The target is the small subunit of anthranilate 1,2-dioxygenase from Burkholderiaceae: MNVMSRPEAQHVRGKPAVPVETRLAIIDLYNAYAEALDERRYQDWAACFTEKAVYRLTTKENHDRNLPIAIIYCDGKGMIEDRAFTTVETTIAQPRTLRHFITGISVREKTESAYEVRANFLIVQTMLDRMTEIVMSGYYVDRVVESAEQGFLFEQKIAVSDTLLYPTSVVAPV

The starting binder is a nanobody: EVQLVESGGGVVQPGGSLRLSCVASRIIFFFWPKAWYRQTPGNQRDWLATIWQEVPWAYADSVKGRFTVSRDNAKNTVYLQMNSLRPEDTALYYCRDGWSWYWGQGTLVTVSS

Here is the predicted structure of the unmutated complex.
């Protein structure tokens, strides 16, 4: 009878790219991100980013063509916090419920405490007297880093919108 | 709505021990990273320790070996066990979610003869 220990059972050439515990921890960060936005806790949303983080919202066309034009661009946590403050201060005239669905979270690459992460997103809204409707769909091209204090944080979040048309007023972060 | 309540502070002699508690009001946020900080007047808050996914995540060098972070899932509570306390450990101690902007009121620890 062959009794294998954990070390012997792990006799695999090469290491897995990302351990399961790390993937789950990064998923927790995405859940916190979505929840903060959905509950309009925009300062908590900003708390998910590093001091030098970049946040960008662009269209698929601009992203695919490597164009530097973005619907929203924040360079550094100061600009991200300014965006959060502005969003809190601009009251939505008509009440609505927002919901982020983030799926297909793929942790593709590890370089010393940094991870390249891709994910799909769908954002819906429900306003009084209306059926639920889609606001935006797209994907994230993110970089996530380890933090001793906070677990994982976004160092880069690029939201790539599938729409060819910009919303006329994109106030809330994506 | 989301609140973390710190307790367990008090006055102890040098070399003594204390255990601080942090109780989360929402169970979902209980599973987020929880970090302990301390602050003396006129200074920034210093990070001490973080617990995540039921195990310690990281410790600051200044407290490694003396402080231990842990959790009791049944009580929705995170603990900071402080041993071999020194006068320089005197501070207001805070617990915070790693992905939250908000701070509680803290619990005071005084280490003095």
């Amino acid at each position: 009878m062959n009794v294998m220990s954990r070390p012997e059972a792990q006799h695999v050439r090469g290491k897995p790219a990302v351990p399961v515990e790390t993937r789950l921890a990064i998923i927790d960060l995405y859940n916190a991100y979505a929840e903060a936005l959905d509950e309009r806790r925009y300062q908590d949303w900003a708390a998910c980013f590093t001091e030098k983080a970049v946040y960008r919202l662009t269209t698929k066309e601009n992203h695919d063509r490597n164009l530097p034009i973005a619907i929203i661009y924040c360079d550094g946590k100061g600009m991200i916090e300014d965006r959060a403050f502005t969003t809190v201060e601009t009251t939505i005239a008509q009440p609505r419920t927002l919901r982020h669905f983030i799926t297909g979270i793929s942790v593709r690459e590890k370089t010393e405490s940094a991870y390249e992460v891709r994910a799909n997103f769908l954002i819906v809204q429900t306003m009084l007297d209306r059926m639920t409707e889609i606001v935006m769909s797209g994907y994230y091209v993110d970089r996530v880093v380890e933090s001793a204090e906070q677990g994982f944080l976004f160092e880069q979040k690029i939201a790539v919108s599938d729409t060819l048309l910009y919303p006329t007023s994109v106030v809330a972060p994506v | 709505e989301v609140q973390l309540v710190e307790s367990g502070g008090g006055v102890v002699q040098p070399g003594g021990s204390l255990r601080l508690s942090c109780v989360a009001s929402r169970i979902i946020f209980f599973f987020w990273p929880k970090a302990w900080y301390r602050q003396t007047p006129g200074n920034q808050r210093d990070w001490l320790a973080t617990i995540w996914q039921e195990v310690p995540w990281a410790y600051a060098d200044s407290v490694k070996g003396r402080f231990t972070v842990s959790r009791d899932n049944a009580k929705n509570t995170v603990y900071l066990q402080m041993n071999s306390l020194r006068p320089e450990d005197t501070a207001l101690y805070y617990c915070r979610d790693g992905w939250s902007w908000y701070w509680g009121q803290g619990t005071l620890v005084t280490v003095s003869s």

Residues are numbered sequentially along each chain, not by an antibody scheme. Every structure and outcome here is a computer prediction, and none has been measured.

The nanobody sits across a helical patch and a loop of the target, both rich in acidic residues. Its Tyr37, Trp47, Thr50 and Trp57 meet the loop around target Ala148 and Glu149. Its Trp99, in CDR3, lies against target Asp28, Leu29, Ala32 and Cys48, while its Arg26 pairs with target Glu39.

True or false: relative to the starting design, Q53R would favor binding.

Result: True, by prediction. In CDR2, Gln53 only grazes the target, whereas Arg53 forms a salt bridge with target Asp28. That charge pairing probably explains the gain, though binder Trp52 also shifts toward target Glu21 and Leu24. This becomes the running best.

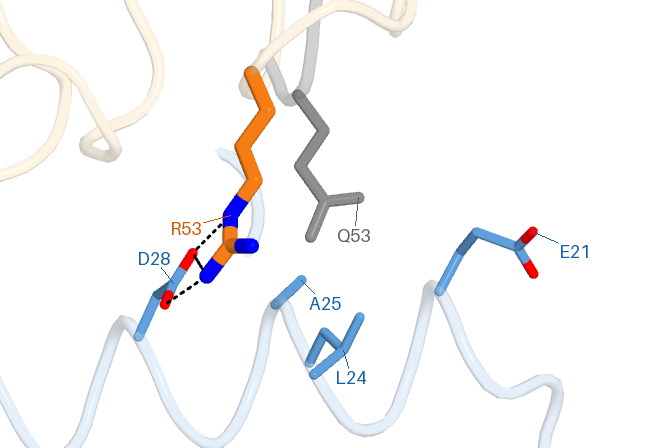
Q53R near target Glu21, Leu24, Ala25 and Asp28, with the old side chain gray, the new one orange and target residues blue. Each close-up shows one of several predicted models, with close polar atoms joined by dashes; a bond that most other predictions lack is treated as absent in the text.

Can you tell whether I28W+P33T gives the target a stronger partner than the running best?

Result: Yes, a stronger predicted partner, and both CDR1 swaps are kept. Binder Ile28 skims target Glu35, its replacement makes no lasting contact, and Thr33 rests on target Gln150 as proline did. Binder Trp32 gains contact with Glu35, but these changes do not clearly explain the improvement.

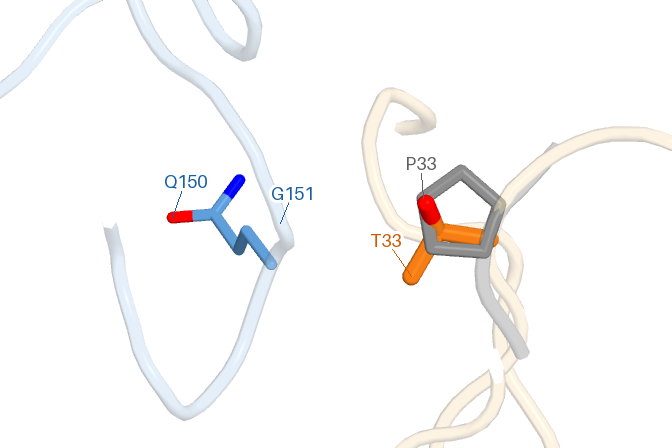
P33T beside target Gln150 and Gly151.

Does W57Q+G98D improve recognition of the target?

Result: No, predicted recognition worsens sharply, and no reliable pose emerges. Binder Trp57 had covered target Glu146, Ala148, Gly151 and Phe152, and the backbone of Gly98 had hydrogen-bonded to target Gln150. Losing the broad ring or adding an acid near an acidic surface could each be responsible.

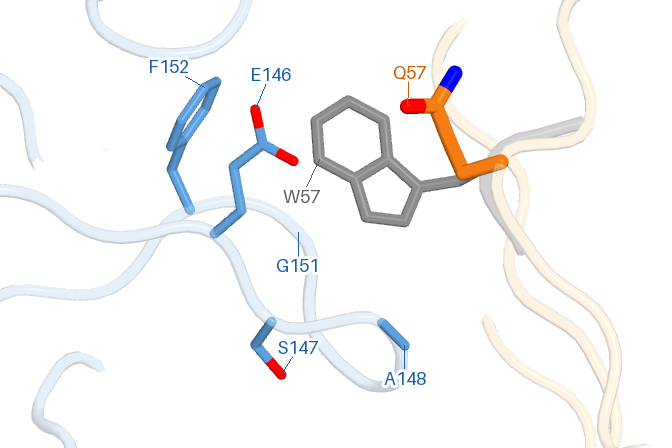
W57Q, overlaid on the earlier pose, near target Glu146, Ala148, Gly151 and Phe152.

True or false: T50D+R96S would favor binding over the running best.

Result: False; it is predicted to disfavor binding heavily, leaving the placement uncertain. Binder Thr50 had hydrogen-bonded to the backbone of target Ala148 and Glu149, with Arg96 just reaching Glu149. Aspartate is a poor substitute for a hydroxyl donor, and both swaps make the binder more negative beside a glutamate.

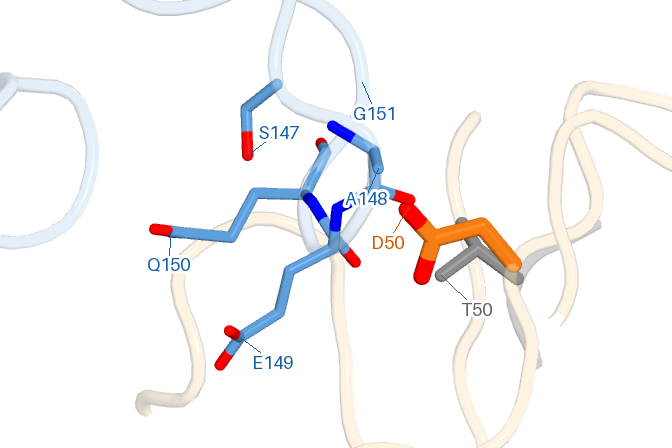
T50D, overlaid on the earlier pose, near target Ala148 and Glu149.

Would W57S make a stronger partner for the target?

Result: No, a far weaker one in the model, with no dependable pose. This lone swap shows that binder Trp57 matters. Serine presumably cannot both cover the target loop and reach the backbone of Ser147, as tryptophan does.

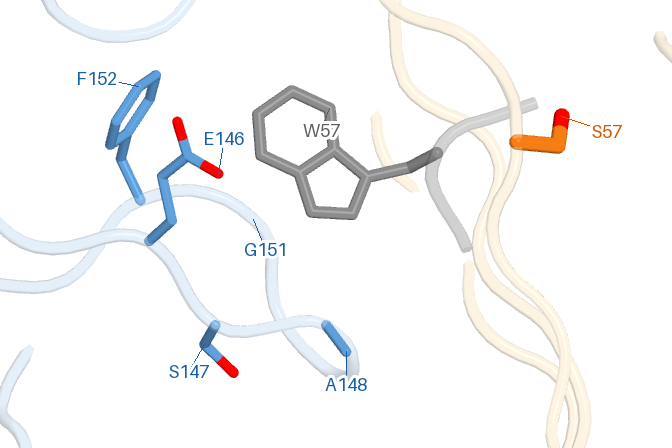
W57S, overlaid on the earlier pose, near target Ser147, Ala148 and Phe152.

Is the target better recognized with W57L+W99A?

Result: No, computed recognition is much worse, and the binder finds no settled position. Trp57 on the target loop and Trp99 against target Leu29, Ala32 and Cys48 both give way to smaller groups. Staying hydrophobic seems insufficient, though this step cannot apportion the loss.

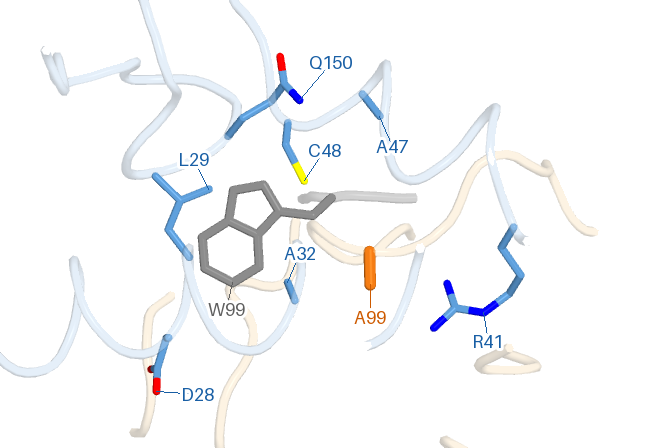
W99A, overlaid on the earlier pose, near target Leu29, Ala32 and Cys48.

True or false: T50P would favor binding.

Result: False; predicted binding falls steeply, and no pose is trustworthy. Proline lacks the hydroxyl that likely ties binder Thr50 to the backbone of target Ala148 and Glu149, and it may also distort the binder's strand.

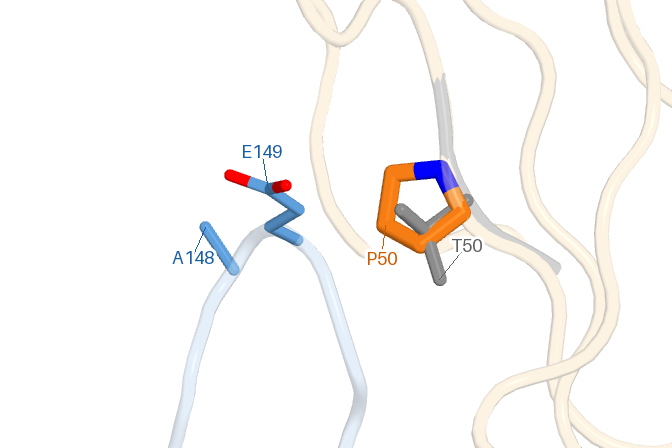
T50P, overlaid on the earlier pose, beside target Ala148 and Glu149.

Does the target gain a stronger partner from G98A+W101V?

Result: Yes, a stronger one by prediction, and both CDR3 swaps carry forward. Binder Ala98 keeps glycine's backbone hydrogen bond to target Gln150 and adds packing against it. Val101 loses tryptophan's hydrogen bond to target Gln43 but still leans on it and keeps a backbone bond to target Asp44. The added methyl at 98 may help, but neither swap is tested alone.

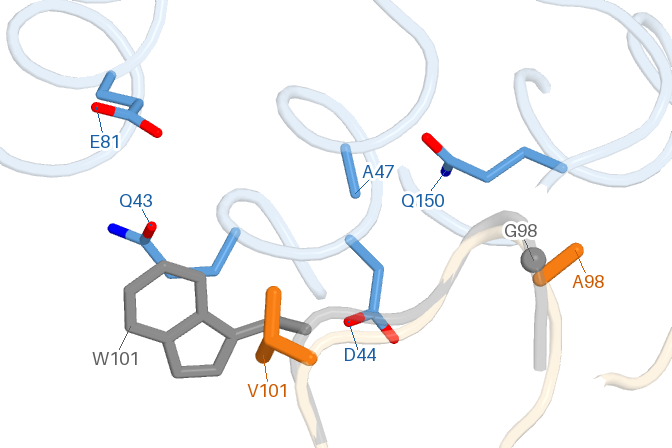
G98A+W101V near target Gln43, Asp44 and Gln150.

Does W32H+W52H confer improved recognition?

Result: Yes, modelled recognition improves, and the pair joins the running best. Binder Trp32 lay on target Asp28, whereas His32 lies on target Ala32 and hydrogen-bonds to Glu35. His52 gives up target Glu21 and Leu24 but retains Ala25 and a hydrogen bond to Asp28. Compact polar rings may suit this acidic helix. Binder Arg26 also regains its salt bridge to target Glu39.

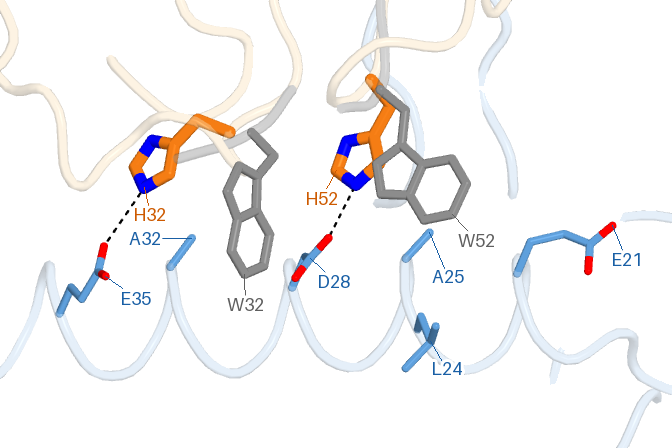
W32H+W52H near target Ala25, Asp28, Ala32 and Glu35.

True or false: relative to the running best, F29P+S100Q would favor binding.

Result: False; it is expected to disfavor binding. Binder Phe29 rests on target Glu35 and Arg41, while proline scarcely reaches Glu35. Gln100 touches target Asp44 without serine's hydrogen bond. Either loss could matter.

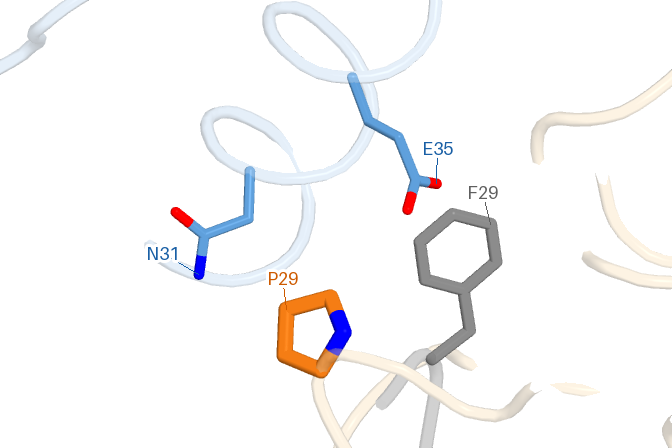
F29P near target Asn31 and Glu35, with the old binder overlaid on the new pose.

Can you tell whether T33P+W99Y makes a stronger partner?

Result: No, a roughly equivalent one in the prediction, so the running best stands. Binder Pro33 presses on target Gln150, which threonine now only brushes. Tyr99 keeps target Leu29, Ala32, Cys48 and the hydrogen bond to Phe152's backbone, trading Asp28 for Leu153. Another aromatic ring apparently serves here, at least alongside Pro33.

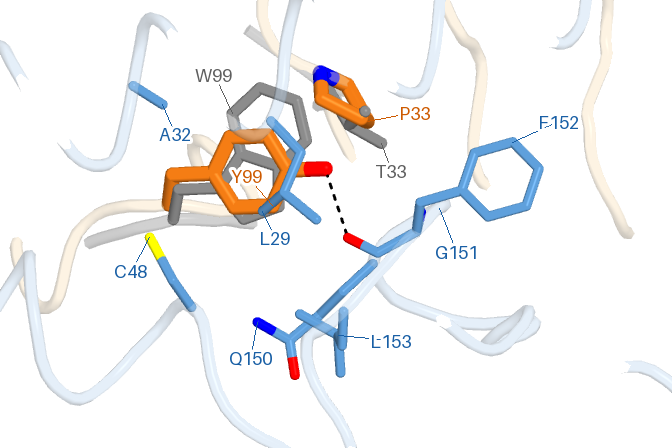
T33P+W99Y near target Leu29, Cys48, Gln150 and Phe152.

Does W99A improve recognition of the target?

Result: No, predicted recognition is far poorer. Binder Ala99 merely grazes the target, losing the packing on Leu29 and Cys48 and the bond to Phe152's backbone. This largely hydrophobic spot seems to need a large ring.

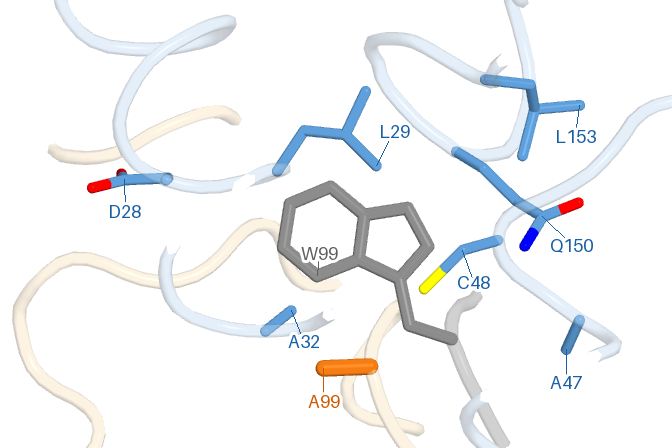
W99A near target Asp28, Leu29, Ala32 and Cys48.

True or false: F31W+R53Y would favor binding.

Result: False; the model strongly disfavors it. Binder Phe31 lies along target Asp28, Asn31, Ala32 and Glu35, but the bulkier tryptophan hardly touches even Asp28. Tyr53 packs on target Leu24 and Asp28 and replaces the salt bridge with a neutral hydrogen bond. Poorer fit and lost charge may both contribute.

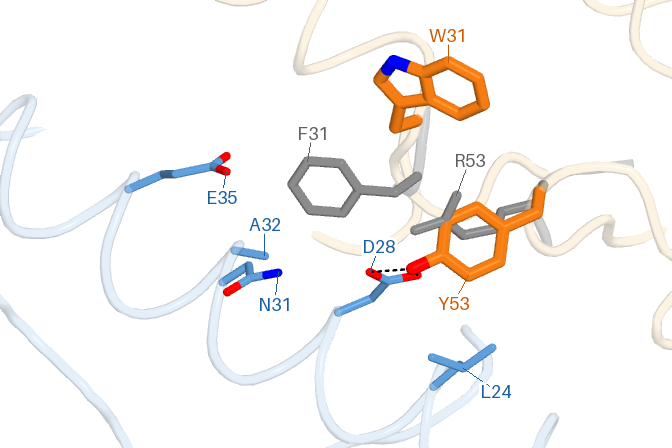
F31W+R53Y near target Leu24, Asp28, Asn31 and Glu35.

Would S100I give the target a stronger partner?

Result: No, a weaker predicted one. Like glutamine earlier, binder Ile100 contacts target Asp44 without hydrogen-bonding to it, suggesting that serine's short hydroxyl suits this carboxylate. Binder Ala98 also loses its bond to target Gln150.

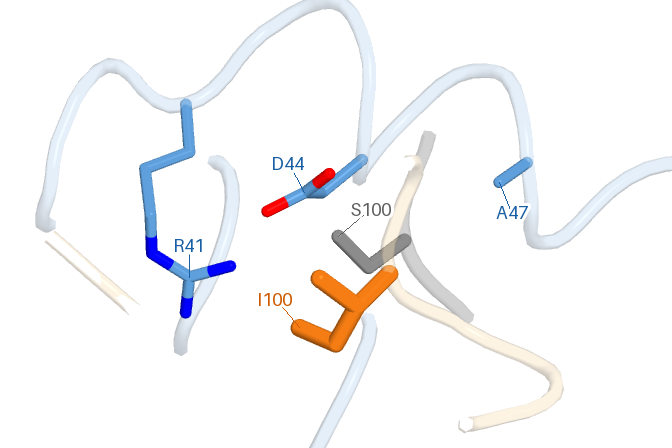
S100I near target Arg41, Asp44 and Ala47.

Is recognition improved by A35R?

Result: No, computed recognition drops greatly. Binder Ala35 sits just within reach of target Glu149, yet arginine forms no salt bridge there and lies against Gln150. Binder Phe31 loses much of its hold on the target helix, so the long side chain may be crowding the interface.

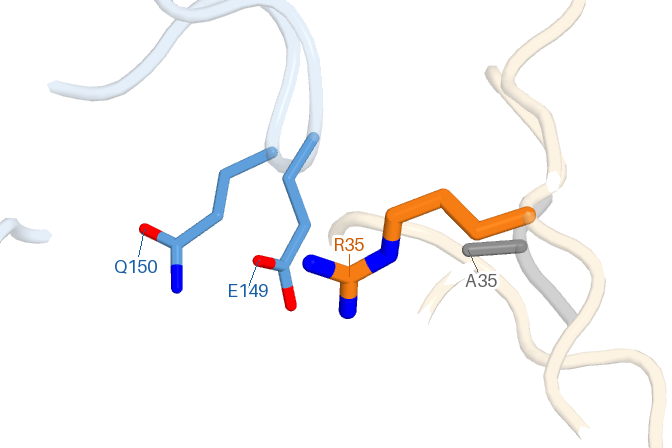
A35R beside target Glu149 and Gln150.

True or false: F29R+T33Q would favor binding over the running best.

Result: False; predicted binding is much poorer, with no convincing pose. Arginine replaces the binder ring resting on target Glu35 and Arg41, risking repulsion from the latter. Glutamine may be too long beside target Gln150 and Gly151, where threonine and proline fit. The two effects cannot be separated.

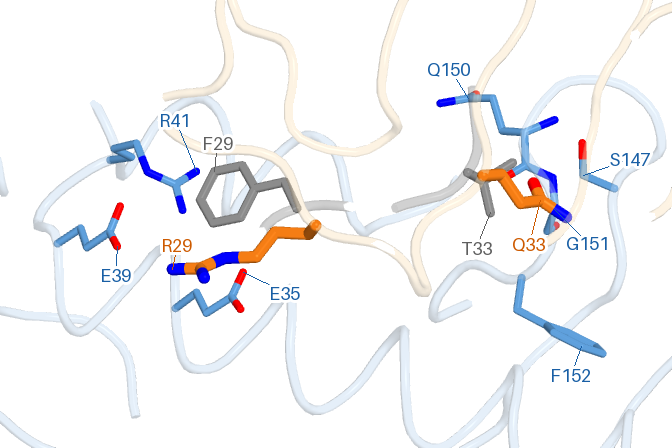
F29R+T33Q, overlaid on the earlier pose, near target Glu35, Arg41 and Gln150.

Does T50Q+R53H offer the target a stronger partner?

Result: No, a far weaker one by prediction, whose position is unresolved. Binder Gln50 is probably too long to reproduce threonine's bonds to the target loop. His53, shorter and mostly neutral, is unlikely to replace the salt bridge to target Asp28.

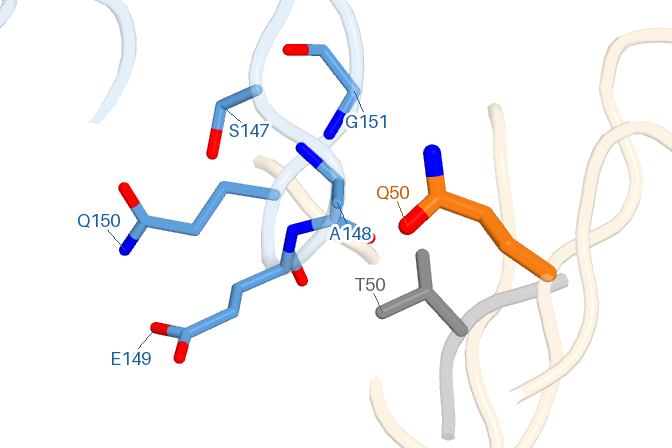
T50Q near target Ala148, Glu149 and Gln150.

Does W57Y+V101F confer improved recognition?

Result: No, modelled recognition worsens greatly. Binder Tyr57 hydrogen-bonds to target Glu146 and still touches Ala148, but loses Ser147, Gly151 and Phe152. Phe101 keeps valine's contacts with target Gln43 and Asp44. Suspicion therefore falls on position 57, though it is not isolated here.

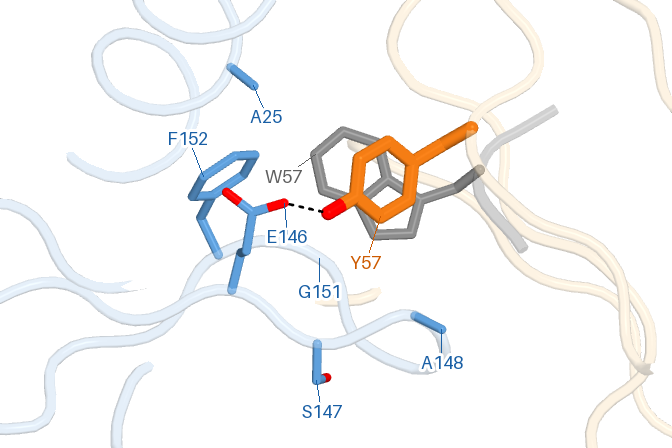
W57Y near target Glu146, Ser147, Ala148 and Phe152.

The best design overall carries I28W+W32H+P33T+W52H+Q53R+G98A+W101V and is predicted to bind far better than the start, with a confidently modelled interface: EVQLVESGGGVVQPGGSLRLSCVASRIWFFFHTKAWYRQTPGNQRDWLATIHREVPWAYADSVKGRFTVSRDNAKNTVYLQMNSLRPEDTALYYCRDAWSVYWGQGTLVTVSS

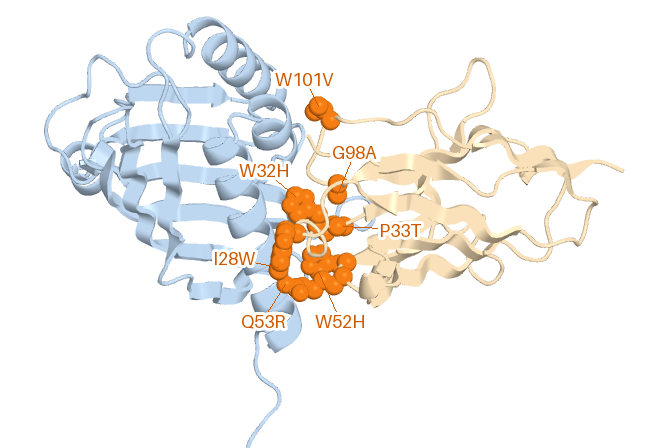
The final complex, with the target pale blue, the binder pale orange and side chains that differ from the start as orange spheres.

Against this target, the predictions favor a binder with Trp57 spread over the target loop, Thr50 bonded to that loop's backbone, and a large aromatic at 99 against target Leu29, Ala32 and Cys48. They favor well-placed partners for the target's acids: binder Arg53 for Asp28, Ser100 for Asp44 and, on evidence from a paired swap, His32 and His52 for Glu35 and Asp28. Paired swaps also support keeping binder Phe29 and Phe31 on the helical patch and compact residues at 33 and 98. They argue against smaller side chains at 57, alanine at 99, proline or longer groups at 50, bulk at 35 or 100 and, more tentatively, added negative charge facing this acidic surface.